# Substitutions in a nanobody against a Gnk2-homologous domain

The target is the Gnk2-homologous domain of cysteine-rich repeat secretory protein 26 from Arabidopsis thaliana.

Target sequence: YLNHQCNNTQGRYTHGSTFEKNLNQVLHNISNLDLRYGYAYVSNVVAYKVSKDPNIVFVLLQCRGDSFGSKCHSCLSTAVSGLRERCPGNRGATIWYDQCLLEISSVDS

Starting nanobody sequence: EVQLLESGGGEVQPGGSLRLSCAASGFTFSIVSMSWYRQAPGKQREWVSTITRGGRTMYAESVKGRFTISRDNAKNTLYLQMSSLRAEDTAVYYCATLQMVPVNDSSVTIEMYWGQGTLVTVKP

In silico complex, binder last:
């Protein structure tokens, strides 16, 4: 663990909300990638089928260059748990570990 | 069907410049992030740059200050302006996008879509 930032300007979400469901869906799908490139920036917007969900979620995972593949997966798992612990219910947050960073956001930027 | 078509590759002298283009179709270009990757001979494909739908740009350390990613949503086109090119920039450059796609009504997956690539050769 290195640092975290909770972005309170994006607001909050509650347990069981549509935003939380979308966030968990994106995080689950990133965890199923092989992460050999050490990078993923994904939203719950289906590019060929426009999403009707008003609760768009963006997730950025970036692993350090010596932490691709299984190390990136391990860091992602740690970072997800860390974000939930340190920034519970925030629609925007970033956490930094030695091997990766994880950012969630409700806005693209 | 998602289609990504790169162009603009070629041979260039060290220190030279090239501009790559990627024409996109089969999806709503303006609402997704777009990326460039490259693969040098005998090496693994590596991430180069990403531009988000909102215009935030990100770069691999090896290309910062020399490459500029941009997009034109009206033309459904992604660009990579490469300058101060070096021999180690020699690679096939791929346009790419990560997208969530439905598997069924209650399940989704992430797909990586690739173009065919365009070759950039920086002469030694």
């Amino acid at each position: 663990y290195l640092n975290h930032q909770c972005n309170n300007t994006q607001g909050r979400y509650t347990h069981g909300s549509t935003f939380e469901k979308n966030l968990n869906q994106v995080l689950h799908n990133i965890s199923n990638l092989d992460l050999r490139y050490g990078y993923a920036y994904v939203s719950n917007v289906v590019a060929y089928k426009v999403s009707k969900d008003p609760n768009i979620v963006f997730v950025l995972l970036q692993c350090r260059g010596d932490s691709f593949g299984s190390k990136c997966h391990s860091c992602l798992s740690t970072a997800v748990s860390g974000l939930r612990e340190r920034c519970p219910g925030n629609r925007g947050a970033t956490i930094w570990y030695d091997q990766c960073l994880l950012e969630i956001s409700s806005v693209d930027s | 069907e998602v289609q990504l078509l790169e162009s603009g590759g070629g041979e260039v002298q060290p220190g030279g410049s090239l501009r790559l283009s990627c024409a996109a179709s089969g999806f709503t270009f303006s609402i997704v992030s777009m990326s460039w990757y490259r693969q040098a001979p005998g090496k693994q494909r590596e991430w180069v740059s990403t531009i988000t739908r909102g215009g935030r740009t990100m770069y691999a350390e090896s290309v910062k200050g020399r490459f500029t990613i941009s997009r034109d949503n009206a033309k459904n086109t992604l660009y990579l302006q490469m300058s101060s090119l070096r021999a180690e920039d020699t690679a096939v450059y791929y346009c790419a996008t990560l997208q969530m796609v439905p598997v069924n009504d209650s399940s989704v997956t992430i797909e990586m879509y690739w173009g065919q690539g365009t070759l950039v050769t920086v002469k030694p």

None of these binders has been made or assayed; their structures and binding effects are all computed predictions.

Candidate 1. The nanobody, numbered sequentially like the target, receives lysine in place of Ser33 in CDR1 and phenylalanine in place of Met100 in CDR3. The serine rests against target Tyr41, and the methionine lies among target Val26, Asn29, Val42 and Asn44. Predicted affinity falls sharply, so the starting design remains the running best. No reliable bound structure emerges. Either larger side chain could crowd the interface, but their effects cannot be separated.

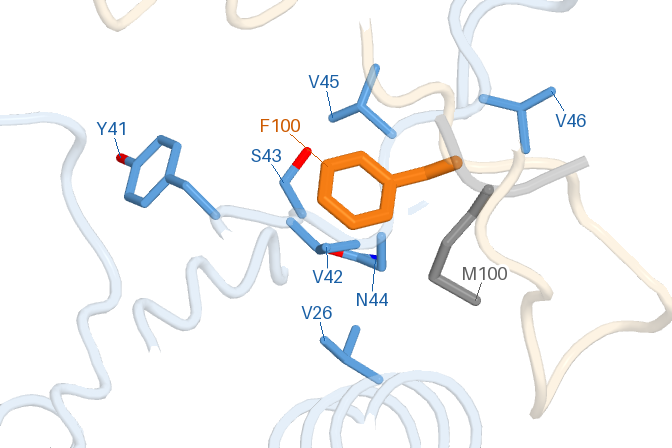
Phenylalanine in place of Met100, overlaid on the earlier pose near target Val26, Val42 and Asn44, with the old side chain gray, the new one orange and target residues blue. Throughout, dashed lines are the polar contacts of just the one model drawn; the description keeps to bonds found in a majority of the models.

Candidate 2. Leucine goes in place of Ile31, a CDR1 residue that only grazes target Val45. The candidate comes out about level in the prediction and is not kept. The leucine leans against Val50 in the same target loop. These side chains are equally large and similarly hydrophobic, so exchanging one nonpolar contact for another plausibly changes little.

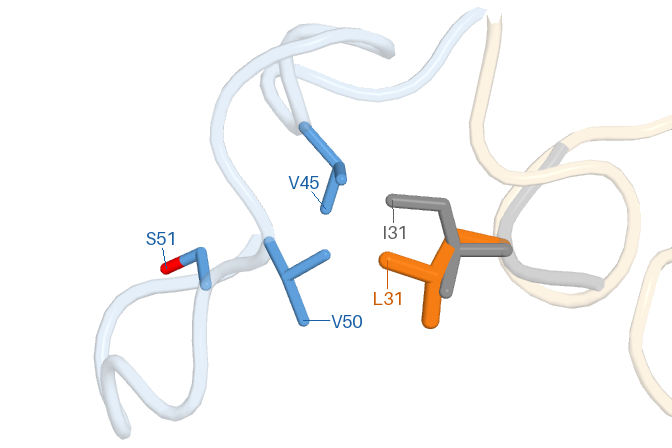
Leucine in place of Ile31, with target Val45, Val50 and Ser51.

Candidate 3. This candidate has tryptophan in place of Ser33, which touches target Tyr41, and phenylalanine in place of CDR3 residue Gln99, which touches target Ala47. It is predicted to bind far more weakly, and the running best stands. The complex cannot be modelled with confidence. A bulky indole may not fit where a serine sat, although the phenylalanine could equally be responsible.

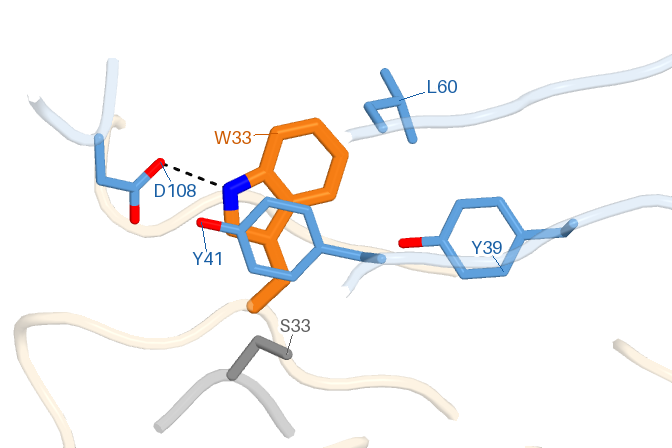
Tryptophan in place of Ser33, with target Tyr39, Tyr41, Leu60 and Asp108.

Candidate 4. CDR3 takes arginine in place of Met100 and proline in place of Val108. The methionine spans target helix residues Val26 and Asn29 and nearby Val42 and Asn44, while the valine meets target Gln25. The pair is far inferior by the score and is dropped. With no trustworthy pose, the reasons are conjecture: arginine brings a charge into a partly nonpolar site, and proline restricts the loop's backbone.

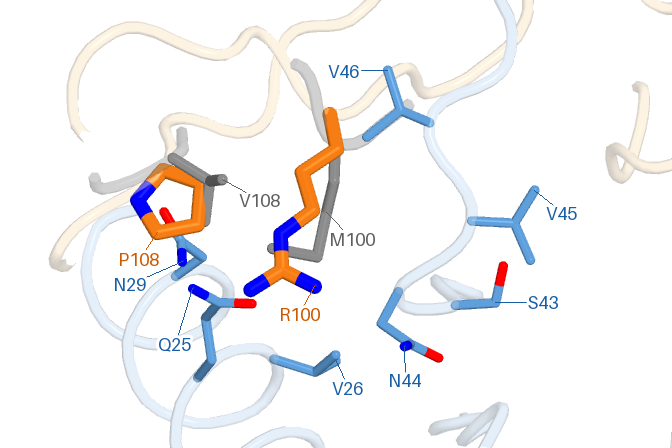
Arginine in place of Met100 and proline in place of Val108, overlaid on the earlier pose near target Gln25, Val26, Asn29 and Asn44.

Candidate 5. Leucine in place of Ile31 returns, now with leucine in place of Ile110 in CDR3. Ile31 brushes target Val45, and Ile110 nestles against target Asn29, Ile30, Leu33 and Val42, where helix meets strand. Predicted affinity rises, and both substitutions enter the running best. Leu31 again reaches target Val50, and Leu110 keeps its predecessor's partners. Elsewhere, binder Met58 gains target Tyr41, while binder Arg53 and Pro102 lose target Phe58 and Val46, respectively. Since Leu31 alone makes little difference, the gain probably involves Leu110, whose different branching may suit this hydrophobic patch.

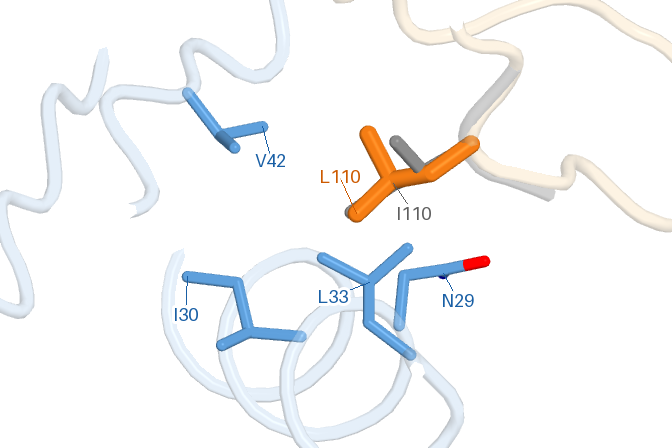
Leucine in place of Ile110, with target Asn29, Ile30, Leu33 and Val42.

Candidate 6. Isoleucine goes back in place of Leu31, next to target Val50, and tyrosine goes in place of Arg53 in CDR2. The arginine lies against target Asp108, forming a salt bridge and a backbone hydrogen bond. Predicted binding is essentially unchanged, and neither substitution is retained. Ile31 still touches target Val50. Tyr53 gives up the polar bonds but contacts target Phe58 and Asp108, while binder Ser33 slips off target Tyr41. Aromatic packing may compensate for the lost charge pair.

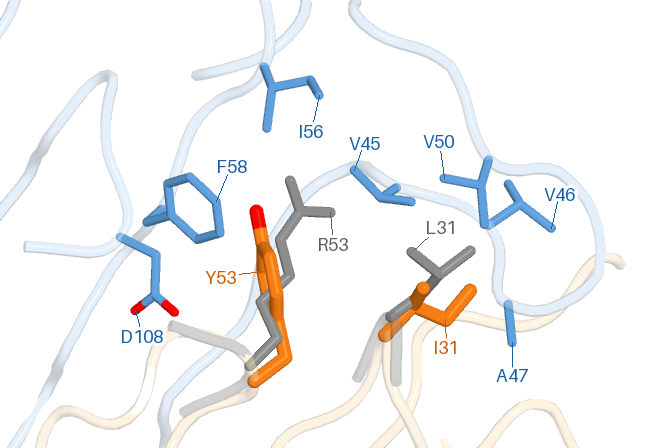
Tyrosine in place of Arg53 and isoleucine in place of Leu31, with target Val45, Val50, Phe58 and Asp108.

Candidate 7. The substitutions are lysine in place of Gly54 in CDR2 and phenylalanine in place of Leu98 in CDR3. The glycine's backbone hydrogen-bonds to target Asp108, and the leucine sits on target strand residues Ala40 and Val42. This candidate comes out far behind in the prediction and is set aside. Its placement on the target is uncertain. Glycine may permit a turn that lysine strains, or the phenyl ring may be too large to lie against the strand.

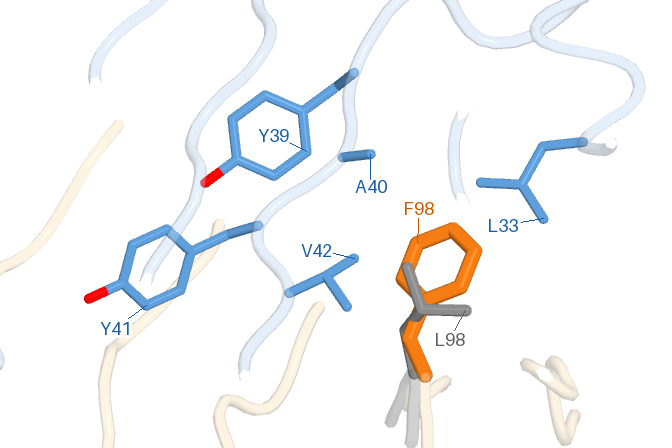
Phenylalanine in place of Leu98, with target Leu33, Ala40 and Val42.

Candidate 8. Tyrosine in place of Met58 accompanies proline in place of Val108. The CDR2 methionine contacts target Tyr41 and Leu60, and the valine contacts target Gln25. Together they are predicted to impair binding severely, leaving the running best as it is. Again there is no dependable model of the complex. Both candidates with Pro108 so far fare badly, which casts suspicion on it, but each carries another substitution at a methionine in the interface.

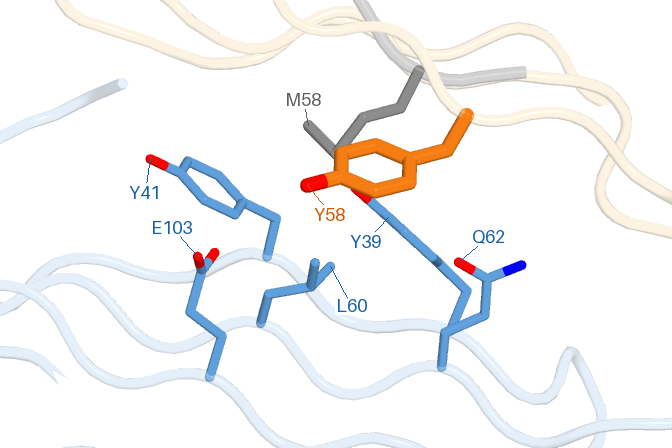
Tyrosine in place of Met58, with target Tyr39, Tyr41 and Leu60.

Candidate 9. Here the binder has tyrosine in place of Phe27, a CDR1 residue now only skimming target Ala47, and threonine in place of Val108, beside target Gln25. It is predicted to bind more tightly and becomes the running best. Tyr27 settles against target Ala47 and Tyr48. Thr108 preserves the valine's contact and adds hydrogen bonds to target Gln25 and Asn29. Threonine resembles valine in shape but offers a hydroxyl, which should suit these amides on the helix. Either substitution, or both, may supply the gain.

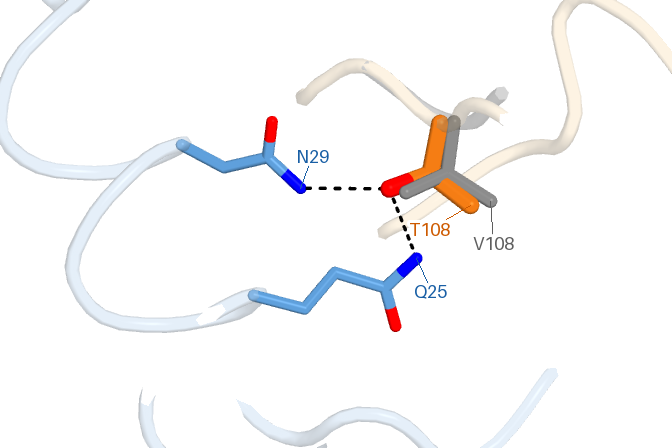
Threonine in place of Val108, with target Gln25 and Asn29.

Candidate 10. Phenylalanine returns in place of Tyr27, which touches target Ala47 and Tyr48, and glycine goes in place of Ser33, which touches target Tyr41. The result is inferior by the score, so tyrosine and serine stay. Phe27 has no lasting partner and Gly33 hardly reaches target Tyr41, although binder Met58 picks up target Tyr39. Looser CDR1 packing at either position could explain the decline.

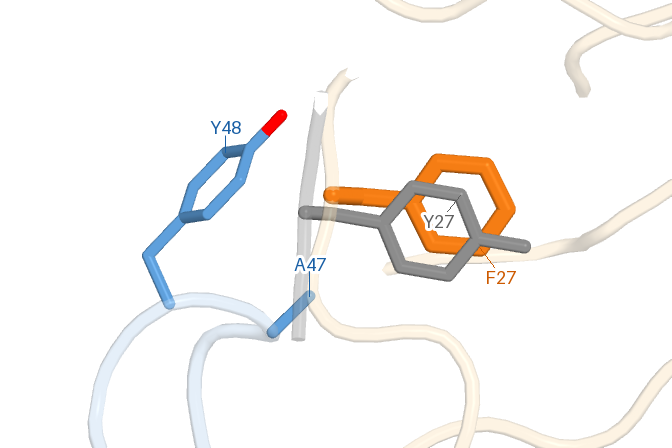
Phenylalanine in place of Tyr27, with target Ala47 and Tyr48.

Candidate 11. The only substitution is isoleucine in place of Thr28 in CDR1. The threonine hydrogen-bonds to the backbone of target Ala47 through both its own backbone and its side chain. The candidate comes out ahead in the prediction and is carried forward. Ile28 keeps the bond between backbones and rests against target Tyr48, while binder Leu31 gains target Ala47. Added nonpolar contact with this loop appears to be worth more than the hydroxyl's hydrogen bond.

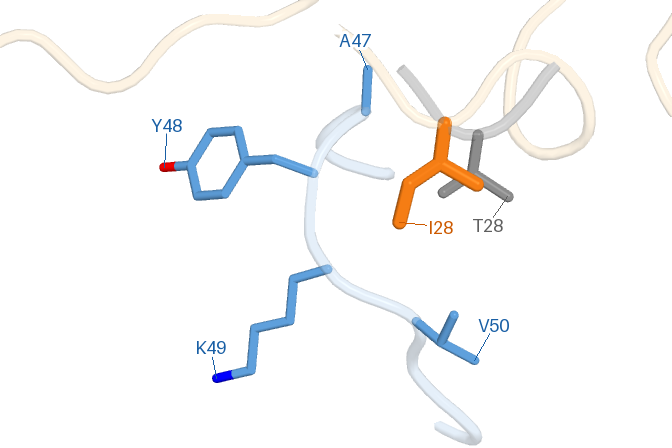
Isoleucine in place of Thr28, with target Ala47, Tyr48, Lys49 and Val50.

Candidate 12. Glycine in place of Ser33 is paired with glutamate in place of Pro102 in CDR3. The serine contacts target Tyr41, and the proline contacts target Val46 and Tyr48. Predicted affinity holds roughly steady, and the running best is unchanged. Gly33 makes no persistent contact. Glu102 stays against target Val46 while adding a backbone hydrogen bond to target Tyr48 and a salt bridge to target Lys49. A gain and a loss may be cancelling, or both substitutions may matter little.

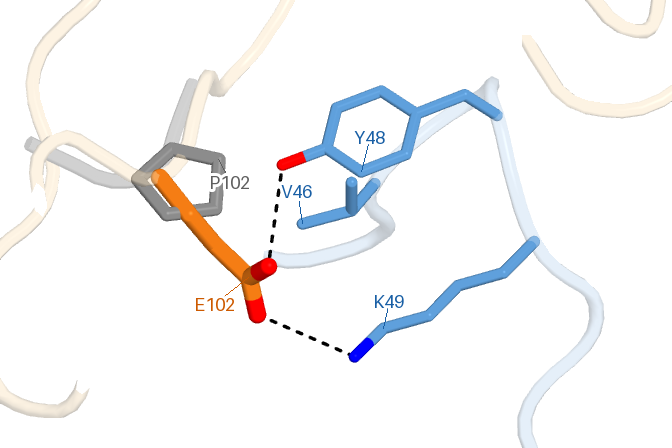
Glutamate in place of Pro102, with target Val46, Tyr48 and Lys49.

Candidate 13. Glutamate in place of Pro102 now appears alone, again replacing the ring that touches target Val46 and Tyr48. It is predicted to improve binding and joins the running best. Glu102 maintains both contacts, hydrogen-bonds to target Tyr48 through backbone and side chain, and pairs with target Lys49, although binder Leu31 loses target Val50. The glutamate's methylenes probably preserve packing while its carboxylate complements the lysine. Comparison with candidate 12 also isolates Gly33, which costs enough to erase this gain.

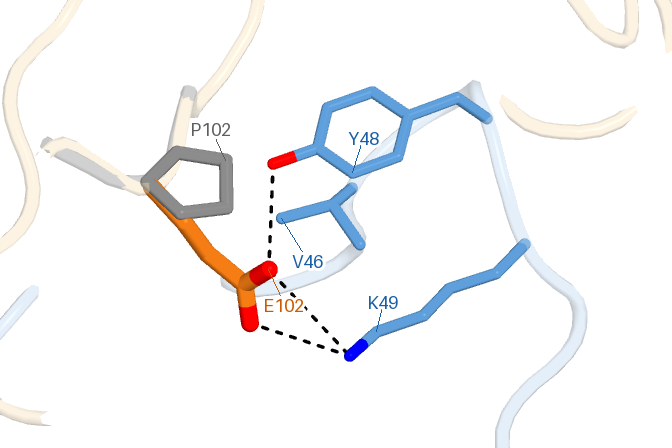
Glutamate in place of Pro102, beside target Val46, Tyr48 and Lys49.

Candidate 14. This one combines glycine in place of Ser33, the neighbor of target Tyr41, with leucine in place of Arg56. That CDR2 arginine forms a salt bridge with target Glu103 and touches target Ser109. Predicted affinity falls, and neither substitution is adopted. Gly33 again lacks a stable partner, and Leu56 retains only target Ser109. Losing the charge pair may hurt, but glycine already looks costly, so the leucine's share is unknown.

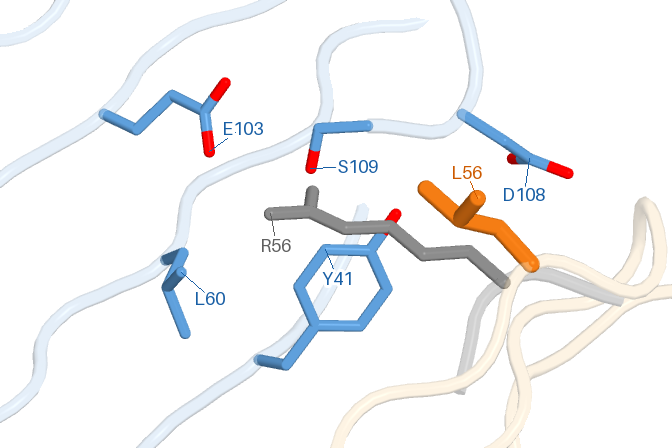
Leucine in place of Arg56, with target Glu103, Asp108 and Ser109.

Candidate 15. Lysine goes in place of Gln99, which at this stage makes only glancing contact with target Ala47. The candidate is predicted to bind much more weakly and is discarded. Lys99 finds no consistent partner. Binder Tyr27 and Ile28 both lose their packing against target Ala47, and the Ile28 backbone hydrogen bond disappears, though binder Arg53 regains its salt bridge with target Asp108. The lysine seems to disturb how CDR1 sits on the target loop, suggesting that a residue with little direct contact can matter through its neighbors.

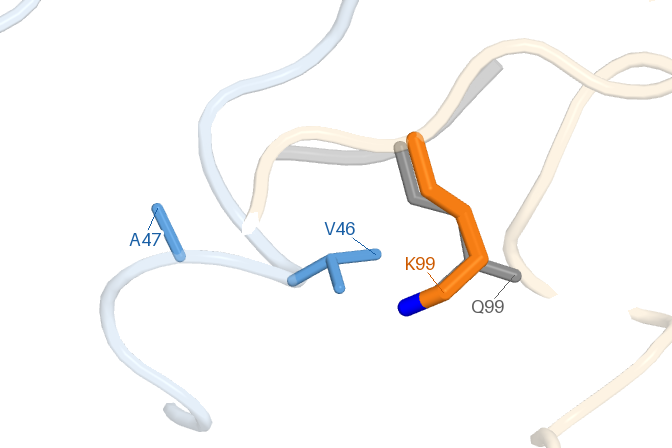
Lysine in place of Gln99, with target Val46 and Ala47.

Candidate 16. The binder takes tyrosine in place of Met58, which touches target Tyr41 and Leu60, and aspartate in place of Glu102, which engages target Val46, Tyr48 and Lys49. It comes out far behind in the prediction, so the running best stands. Asp102 holds only a hydrogen bond to target Tyr48. Tyr58 keeps the methionine's partners and adds target Tyr39, while binder Ser33 loses target Tyr41 and binder Gln99 gains target Ala47. Aspartate is probably too short to reach the lysine, but the tyrosine may also contribute by crowding its surroundings.

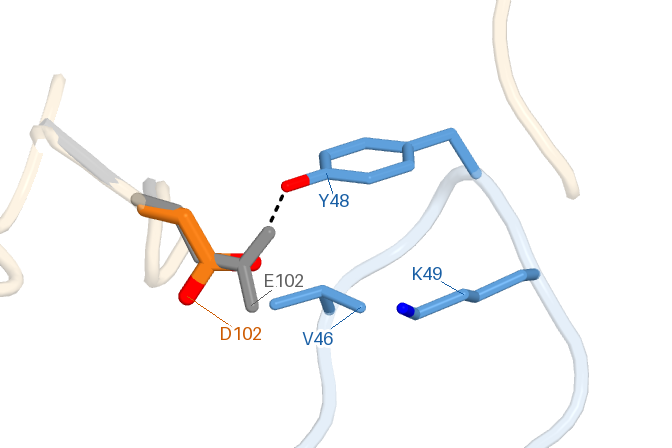
Aspartate in place of Glu102, with target Val46, Tyr48 and Lys49.

Candidate 17. Threonine stands in place of Ser33, beside target Tyr41, and glycine in place of Glu102, the partner of target Val46, Tyr48 and Lys49. Predicted affinity falls steeply, and the pair is rejected. Thr33 maintains the serine's contact, but Gly102 merely brushes target Tyr48. Binder Tyr27 and Ile28 also lose packing against target Ala47, and binder Leu31 leaves target Val45. Removing the glutamate may loosen the hold on this whole loop, though a cost from threonine cannot be excluded.

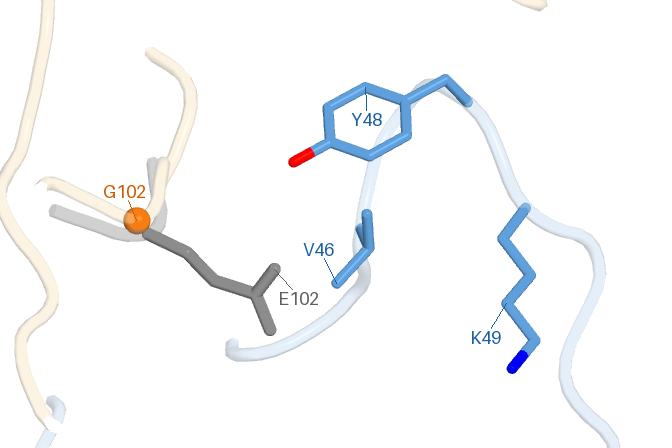
Glycine in place of Glu102, with target Val46, Tyr48 and Lys49.

Candidate 18. Histidine in place of Arg53 comes with serine in place of Leu98. The arginine contacts target Phe58 and Asp108, with a backbone hydrogen bond to the latter, and the leucine covers target Leu33, Ala40 and Val42. The combination is predicted to impair binding greatly and is not kept. No convincing bound arrangement is found, so contacts cannot explain the result. Serine would probably leave a hydrophobic patch poorly covered, and histidine may add a penalty of its own.

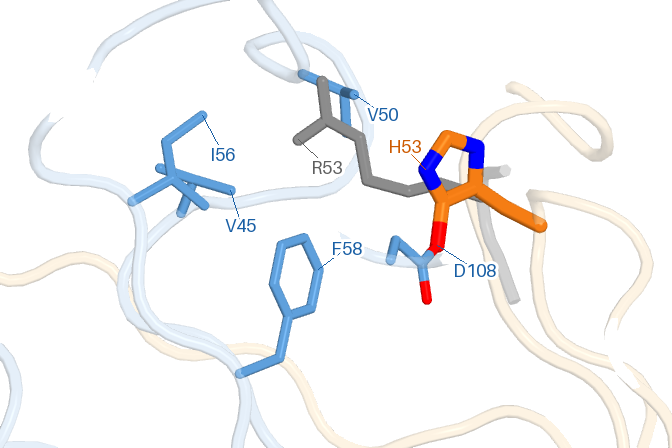
Histidine in place of Arg53, with target Ile56, Phe58 and Asp108.

The best design overall is candidate 13, which comes out far ahead of the start in the prediction and has a confidently modelled interface. It differs from the starting nanobody by carrying Tyr27, Ile28, Leu31, Glu102, Thr108 and Leu110.

Final sequence: EVQLLESGGGEVQPGGSLRLSCAASGYIFSLVSMSWYRQAPGKQREWVSTITRGGRTMYAESVKGRFTISRDNAKNTLYLQMSSLRAEDTAVYYCATLQMVEVNDSSTTLEMYWGQGTLVTVKP

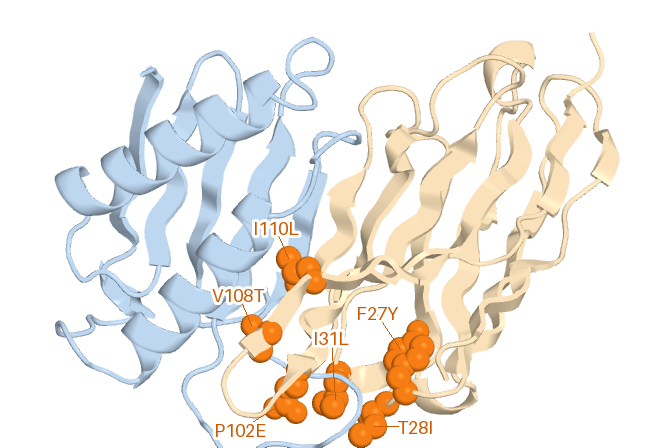
The whole final complex, with the target pale blue, the binder pale orange and the side chains that differ from the start as orange spheres.

The predictions favor a binder that holds the target loop from Val45 to Lys49 with both CDR1 and CDR3. In CDR1, that means tyrosine at 27, isoleucine at 28 with its backbone bonded to target Ala47, and leucine or isoleucine at 31. In CDR3, it means glutamate at 102, long enough to reach target Lys49, with glutamine retained at 99. Against the target's helix and adjoining strand, the favored binder residues are the nonpolar Leu98, Met100 and Leu110, with Thr108 offering a hydroxyl to target Gln25 and Asn29.

The favored design also preserves much of the original interface. Binder Ser33 and Met58 meet target Tyr41, binder residues 52 to 54 bond to target Asp108, and binder Arg56 pairs with target Glu103; tyrosine appears tolerable at binder position 53. Binder Trp47 and Thr50 contact target Tyr39, and framework Tyr37, Arg45 and Trp114 surround the target's own Tyr37.

The predictions argue most directly against lysine at binder position 99 and glycine at 33. With less certainty, because these substitutions come only in pairs, they also discourage large residues at 33, aspartate or glycine at 102, proline at 108, and the replacements tried for Gly54, Arg56, Met58, Leu98 and Met100.